The target was a DUF1904 family protein from Clostridium botulinum, or possibly one domain of it.

Target sequence: MKLSIKRISRTFTSEQYNIFCDSVSGLVGSMDVHICSKNIIVRLILFHDIDKIYEVSSIKEYICIFLEELAEEKEIILDIITGKGIGIFSSKTDCMLPSE

Its site combined loops with a helical surface, where exposed hydrophobic side chains lay among charged ones. The binder was an antibody Fv.

Starting design: VH: DVQLQESGPSLVKPSQTLSLTCSVTGDPKELEPRSWIRKFPGNRLEYMGYVTYIGNTYYNPSLKSRISITRDTSKNQYYLDLNSVTTEDTATYYCANDELDYWGQGTLVTVSA VL: DIVLTQSPATLSVTPGNSVSLSCRASQSVKRFFHWYQQKSHESPRLLIKYARVLESGIPSRFRGRGRGTRFRLSINSVETEDFGMYFCQQSKTKNETFGGGTKLEIK

Here is the predicted structure of the unmutated complex.
């Protein structure tokens, strides 16, 4: 599986990632991770029909393996959503920002 | 069932281009990348690179100036070209799918004068 | 490049006995790590994917364990069909690499 997972932000209890794939131009997914006391809560948003290149079950396995070191002994709760970005808005500028 | 089959010459002279074809049948994952691997005498395996279904490639840095991998999805074939071969390129060449769970039978290519 | 070091280079065993093969990575590959068998005149055969998951059709006497940099393949009660070469492989990077192999031979 030829995925590239790049972390874009990190706090004490959370991480965000962008996901890329050589078989598709541009961003193919976004992943938010929240570290809780007994589990980690993961939301994975897949774009651009990436599930037509790889089976969702294979993507799930890859992501769980990628997160094992972060999760340590904690249970990984993975919520997988297919979606399409509408835009990025700033409350400060009251304007839609360009999407990436 | 998935089948991959390498074809091409078994003997190539030094300085020439080694050219191989992989023919793929029955692969339910045809949108995944396609790989080439070789096995040298002495049992050393080397990952050579891959081509995606849209034509994007990755090449092993040790081969980057000499290697080309291309794909014809309409024929279910993909190709390996290795330029300027030497006797050190003598190996069994394998085609395989992305996860390396399906391999061709392999073709021995000998590079000798 | 991530270097995979397999040990031992050769392992002699009487059928019915159990064995364990080792592979060490020069840096962490998490569980993006796989085991292959290659018998004489055959292509490599995937045995275990992601360090621990038995490939469909592979006998349950094969077991993989490990993550990070240290991995082992165990074969309980070796059968005559198990003799051959065993290779480890990492897929964490695009420049995938293989171990040098362990030859499993009859004692």
């Amino acid at each position: 599986m030829k995925l590239s997972i790049k972390r874009i932000s990190r706090t004490f209890t959370s991480e965000q990632y962008n996901i890329f794939c050589d078989s598709v131009s541009g961003l193919v997914g976004s992943m938010d991770v929240h570290i809780c006391s007994k589990n980690i809560i993961v939301r994975l948003i897949l774009f651009h029909d990436i599930d037509k290149i790889y089976e969702v079950s294979s993507i799930k396995e890859y992501i769980c393996i990628f997160l094992e070191e972060l999760a340590e002994e904690k249970e990984i709760i993975l919520d997988i959503i297919t979606g399409k970005g509408i835009g990025i808005f700033s409350s400060k500028t009251d304007c839609m920002l360009p999407s990436e | 069932d998935v089948q991959l089959q390498e074809s091409g010459p078994s003997l190539v002279k030094p300085s020439q281009t080694l050219s191989l074809t992989c023919s793929v049948t029955g692969d339910p994952k045809e949108l995944e990348p396609r790989s080439w691997i070789r096995k040298f005498p002495g049992n050393r395996l080397e990952y050579m690179g891959y081509v995606t279904y849209i034509g994007n490639t990755y090449y092993n840095p040790s081969l980057k100036s000499r290697i080309s991998i291309t794909r014809d999805t309409s024929k279910n074939q993909y190709y390996l070209d290795l330029n300027s071969v030497t006797t050190e390129d003598t190996a069994t060449y394998y085609c395989a799918n992305d996860e390396l769970d399906y391999w061709g039978q392999g073709t021995l290519v000998t590079v000798s004068a | 490049d991530i270097v995979l070091t397999q040990s031992p280079a050769t392992l002699s065993v009487t059928p019915g006995n159990s064995v364990s093969l080792s592979c060490r990575a020069s840096q962490s590959v998490k569980r993006f790590f796989h085991w292959y068998q290659q018998k004489s005149h055959e292509s490599p055969r995937l045995l275990i994917k992601y360090a621990r998951v038995l490939e469909s059709g592979i006998p349950s006497r094969f077991r993989g364990r490990g993550r990070g940099t240290r991995f082992r393949l165990s074969i309980n009660s070796v059968e005559t069909e198990d003799f051959g070469m065993y290779f480890c492989q990492q897929s964490k990077t695009k420049n995938e690499t293989f171990g040098g192999g362990t030859k499993l031979e009859i004692k």

All structures and binding outcomes here were predicted, and none was tested by experiment. H: and L: mark the binder's heavy and light chains, and unprefixed residues are the target's. Numbering is sequential along each chain.

At the start, the heavy chain met the loops around K2, D22 and Y54, while light-chain CDR1 and CDR2 lay against the helix from E61 to E68. Each design was made from the running best and compared with it.

The first swap, L:F33L, changed a CDR1 residue with no steady target contact. Its predicted effect on binding was a large reduction, and no reliable pose emerged. Contacts did not explain this, although the ring may have supported the loop from within.

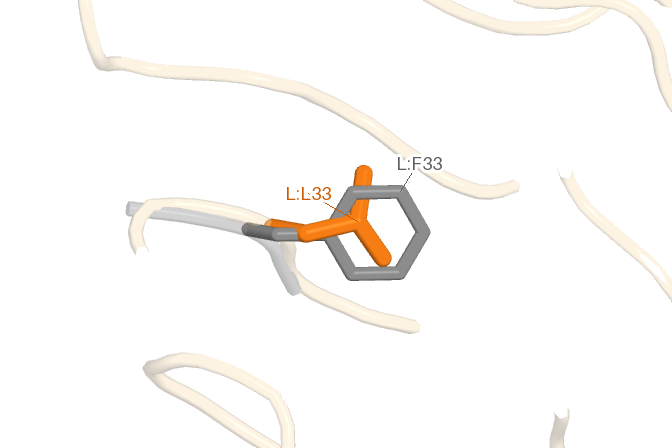
L:F33L overlaid on the earlier pose, with the old side chain gray, the new one orange and no target residue (blue in these close-ups) near enough to draw. Only one of the repeated predictions is pictured each time, with dashes for its possible hydrogen bonds; the text goes by what most predictions agree on, which may be fewer bonds.

H:T52V altered a CDR2 threonine that rested against D22 and S23. The variant was predicted to be a much weaker binder, with no dependable placement. Valine is similar in shape but has no hydroxyl, so this polar spot probably disfavored a purely hydrophobic side chain.

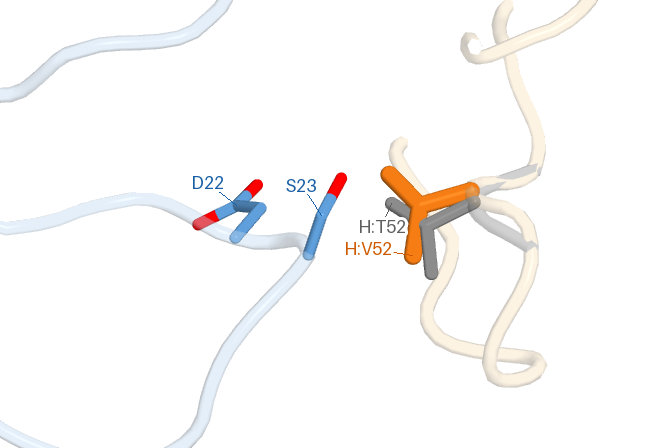
H:T52V overlaid on the earlier pose, beside D22 and S23.

L:E96V replaced the CDR3 glutamate that formed a salt bridge with K2. What followed for predicted binding was severe impairment, and the complex could not be modelled with confidence. Valine cannot pair with lysine, suggesting that this charge pair mattered.

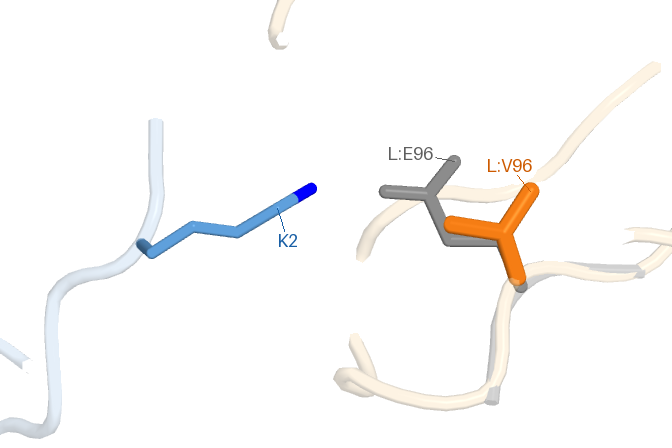
L:E96V overlaid on the earlier pose, beside K2.

L:R31Q changed a CDR1 arginine that lay against I65 and formed a salt bridge with E68. The computed effect was a large reduction in binding, with no convincing pose. Neutral, shorter glutamine was probably a poor partner for this acidic helix face.

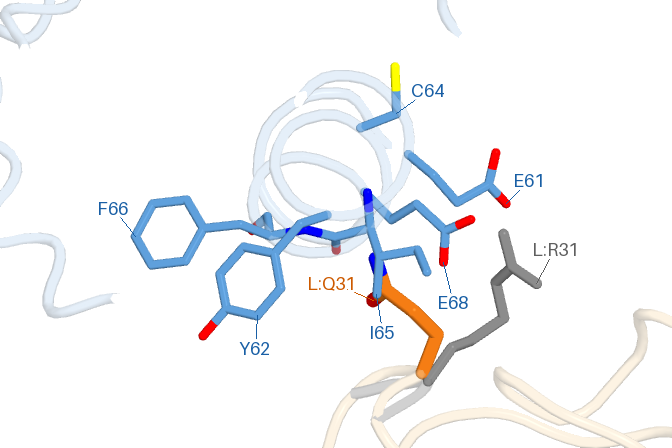
L:R31Q overlaid on the earlier pose, near E61, I65 and E68.

L:S28H enlarged a CDR1 serine that had no lasting contact with the target. The variant was modelled as a roughly equivalent binder and was not kept. The histidine only grazed E69, apparently too peripheral to matter.

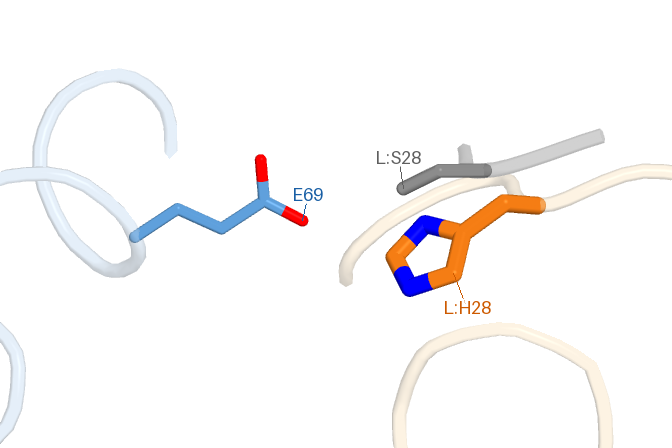
L:S28H beside E69.

L:K30E reversed the charge of a CDR1 lysine that brushed I65, F66 and E69. No net effect on binding was predicted, and the running best stood. The glutamate made no steady contact, while L:K49 gained a salt bridge with E61. The lysine's light touch had probably contributed little.

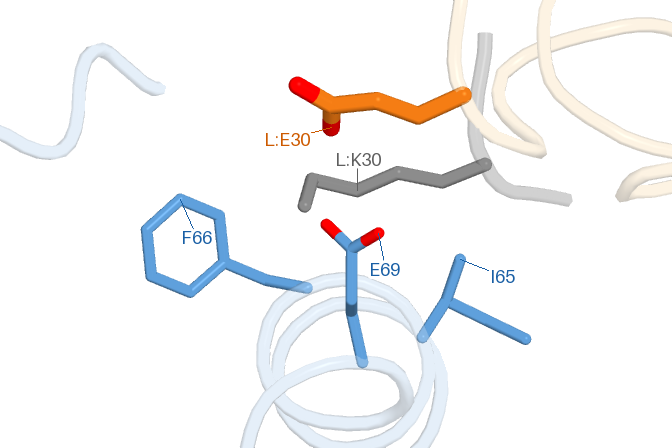
L:K30E near I65, F66 and E69.

H:Y50W changed a CDR2 tyrosine that packed against K2 and D22 and hydrogen-bonded to D22. The predicted effect was a steep reduction in binding, leaving no trustworthy pose. Tryptophan is bulkier and lacks the hydroxyl, so it may have fitted this space badly.

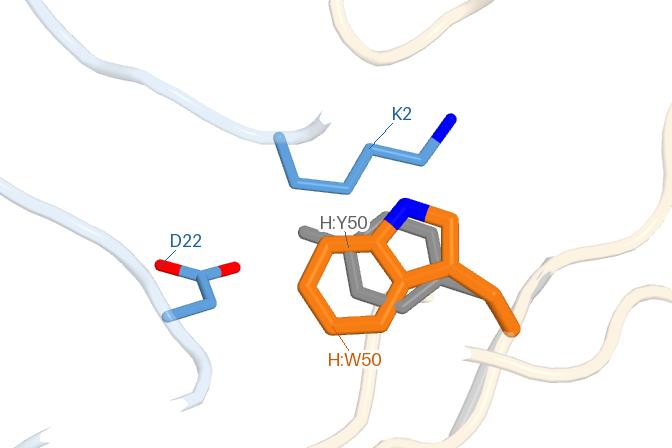
H:Y50W overlaid on the earlier pose, beside K2 and D22.

H:Y58H swapped another CDR2 tyrosine, this one without steady target contact. The variant was predicted to bind about equally well and was set aside. Histidine also stayed clear of the target, consistent with a position outside the interface.

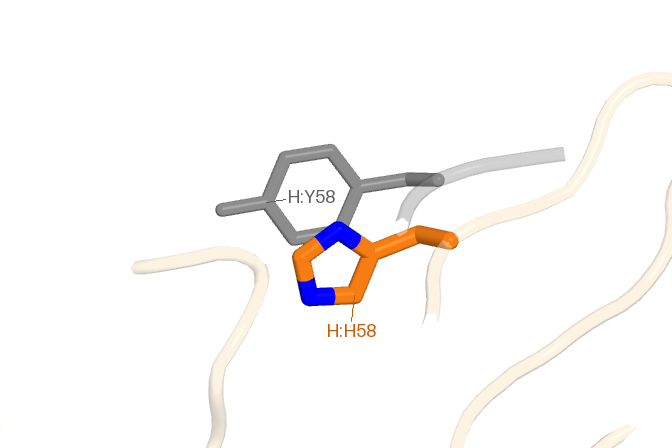
H:Y58H, with no target residue near enough to draw.

L:K94D reversed the CDR3 charge that formed a salt bridge with D22. What followed was a predicted enhancement of binding, and this design became the running best.

The aspartate only skimmed K2, but the heavy chain's contacts shifted. H:K29 now packed against I53 and Y54, and H:E30 made a backbone-to-backbone hydrogen bond with K52. Meanwhile H:Y50 and H:N56 lost their hydrogen bonds to D22, and H:T52 left S23. Releasing D22 may have let heavy-chain CDR1 settle against K52 to Y54, so a salt bridge was not automatically worth keeping.

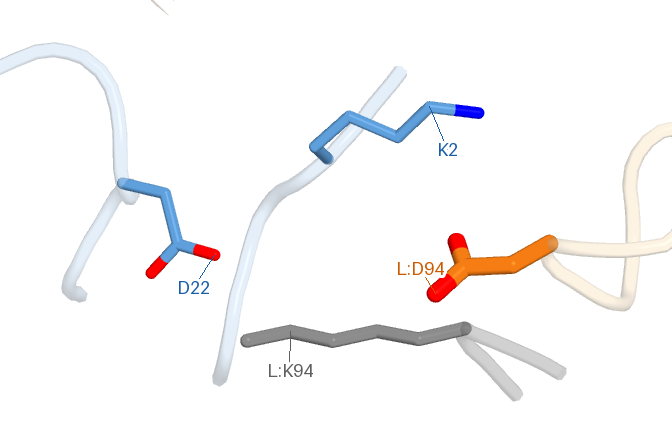
L:K94D near K2 and D22.

H:E99D shortened a CDR3 glutamate that leaned on Y54 and hydrogen-bonded to S58. The computed effect on binding was a large reduction, with no reliable pose. Because the charge was unchanged, the likely problem was reach: aspartate is one methylene shorter.

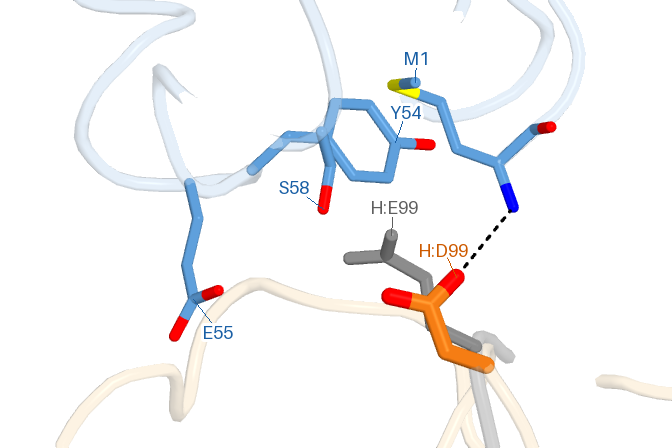
H:E99D near M1, Y54, E55 and S58.

H:D101S/L:F32I changed a CDR3 aspartate with no steady target contact and a CDR1 phenylalanine that rested on Y62 and I65. The variant was predicted to be a stronger binder and became the running best, retaining L:K94D.

The serine remained out of contact, and the isoleucine kept both hydrophobic partners, so an aromatic ring seemed unnecessary there. H:K29 gained a salt bridge with E55 and a hydrogen bond to the D51 backbone. These may explain the gain, but neither swap could be credited alone.

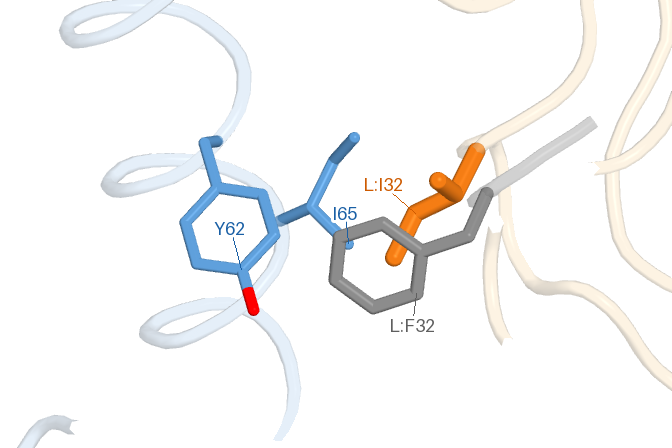
L:F32I against Y62 and I65.

H:Y53V/L:K49L altered a CDR2 tyrosine lying against S23 and a framework lysine hydrogen-bonded to S57 and S58. Severe impairment of binding was predicted, and no credible pose remained. Valine offers less surface and leucine's side chain cannot donate hydrogen bonds, so either swap could have been responsible.

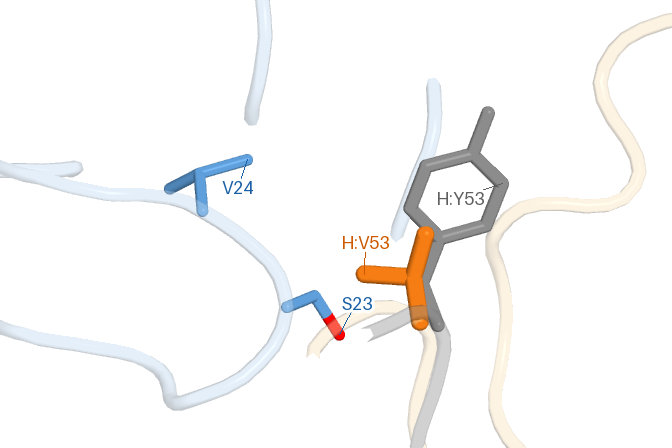
H:Y53V overlaid on the earlier pose, beside S23 and V24.

H:L31P/L:Y50F changed two packing residues. The CDR1 leucine touched K52 and I53, and its backbone hydrogen-bonded to S23 and K52. The CDR2 tyrosine covered S58, E61 and I65. The predicted effect was a reduction in binding.

Phenylalanine kept the tyrosine's partners. Proline held on to S23 and I53 but lost K52, and H:E30 lost its backbone bond to K52 too, although H:E99 gained one to the E55 backbone. Proline has no amide hydrogen and restricts the backbone, making it the likelier cause, though it was not tried alone.

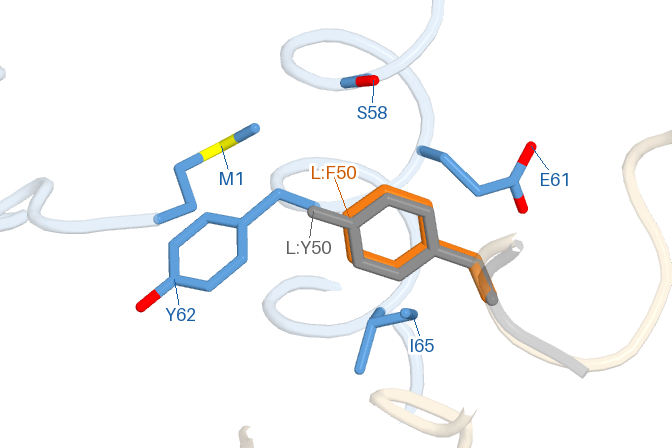
L:Y50F near S58, E61, Y62 and I65.

H:I54F/L:K49P replaced a CDR2 isoleucine touching D22 and, again, the lysine bonded to S57 and S58. The variant was modelled as a far weaker binder that could not be confidently placed. Phenylalanine may have crowded the target loop, while proline removed the lysine's amino group and may have strained the framework. Both designs lacking L:K49 fared badly, but each carried a second swap.

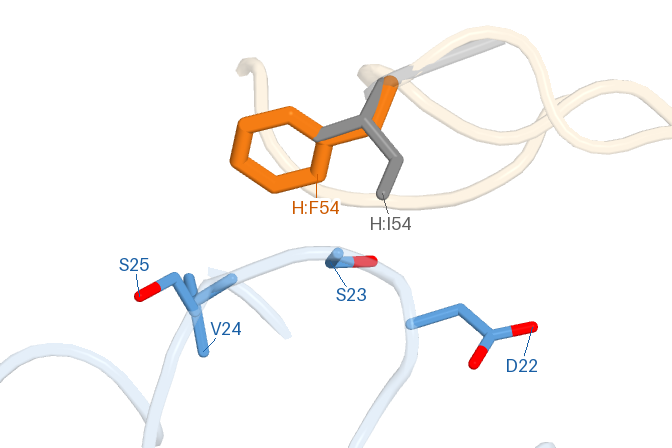
H:I54F overlaid on the earlier pose, beside D22, S23, V24 and S25.

H:E30Y changed a CDR1 glutamate that held K52 through both a salt bridge and a backbone hydrogen bond. What followed for computed binding was heavy impairment, with no dependable pose. Tyrosine could in principle keep the backbone bond, so the lost charge or added bulk was probably responsible.

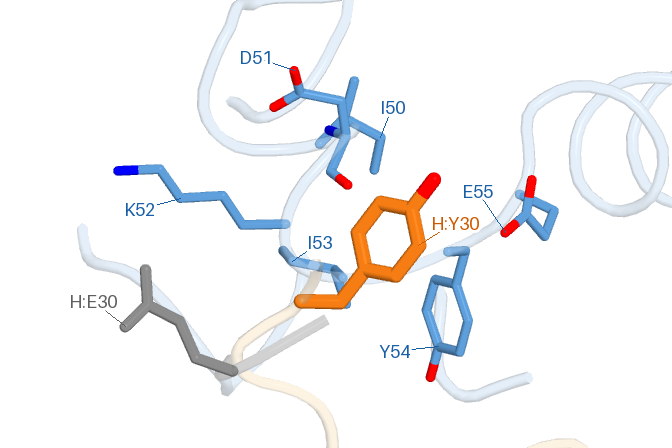
H:E30Y overlaid on the earlier pose, near D51, K52, I53 and Y54.

H:L31K/L:R31T changed the leucine packed against K52 and I53, along with the arginine that now bridged both E61 and E68 while touching I65. The predicted effect on binding was a reduction.

The lysine kept the backbone bonds and gained a salt bridge with D49, but lost I53. Threonine kept only I65. Elsewhere, L:R52 paired with E61 and L:Y50 lost S58. The new charge pairs apparently did not repay the losses, though the two swaps could not be separated.

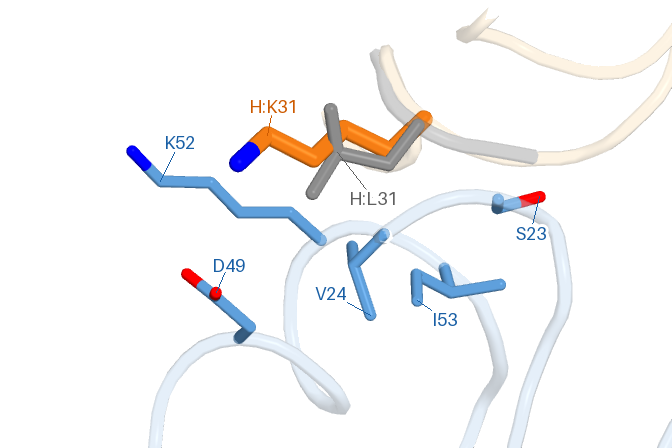
H:L31K near S23, D49, K52 and I53.

H:Y50E/L:R31T altered the tyrosine that by then touched only K2, and the same arginine on E61, I65 and E68. The variant was predicted to be a much weaker binder, with no convincing pose. Glutamate might have paired with K2, but it gave up the ring and placed a negative charge near D22. L:R31T had retained a pose with a different partner swap, which cast suspicion on H:Y50E without isolating it.

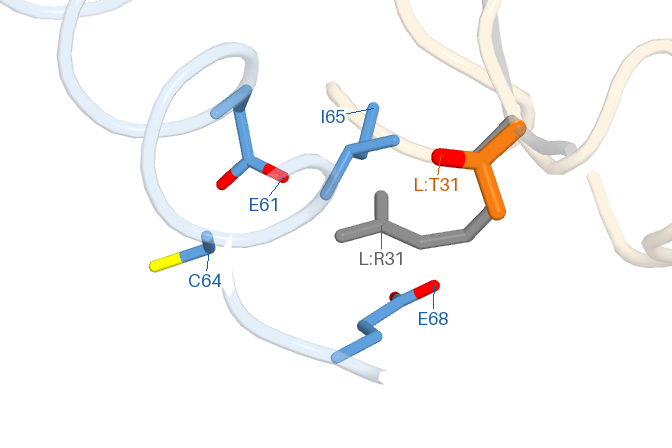
L:R31T overlaid on the earlier pose, near E61, C64, I65 and E68.

The overall best design carried H:D101S/L:F32I/L:K94D. It was predicted to bind far better than the start, although its modelled interface was only moderately confident.

Final design: VH: DVQLQESGPSLVKPSQTLSLTCSVTGDPKELEPRSWIRKFPGNRLEYMGYVTYIGNTYYNPSLKSRISITRDTSKNQYYLDLNSVTTEDTATYYCANDELSYWGQGTLVTVSA VL: DIVLTQSPATLSVTPGNSVSLSCRASQSVKRIFHWYQQKSHESPRLLIKYARVLESGIPSRFRGRGRGTRFRLSINSVETEDFGMYFCQQSKTDNETFGGGTKLEIK

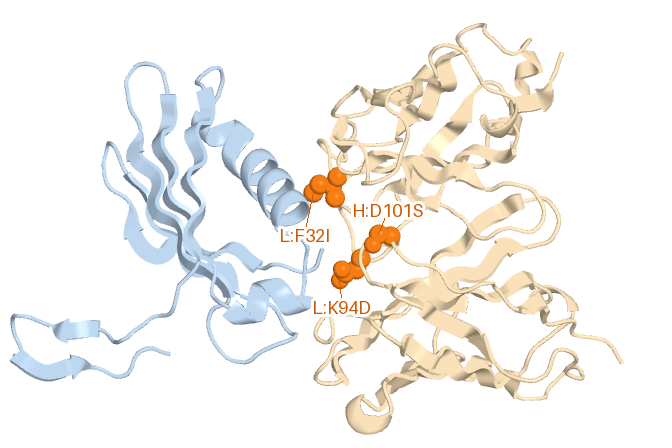
The final complex, with the target pale blue, the binder pale orange and side chains that differ from the start as orange spheres.

Taken together, the predictions favored acidic partners for K2 at H:D98 and L:E96, and a full-length glutamate at H:E99 to reach Y54 and S58. Along D51 to E55, they favored heavy-chain CDR1 making backbone hydrogen bonds, with H:K29 paired to E55, H:E30 paired to K52 and hydrophobic H:L31 on I53. On the helix, they favored hydrophobic cover for I65 from L:I32 and L:Y50, a positive L:R31 facing E61 and E68 and, less certainly, a hydrogen-bond donor at L:K49.

Near D22, the predictions preferred tyrosine at H:Y50, a small polar side chain at H:T52 and aspartate over lysine at L:94. They argued against removing the charges that held K2, K52 and E68, and possibly against proline at H:31. They also warned against assuming that a residue without target contact, such as L:F33, was free to change.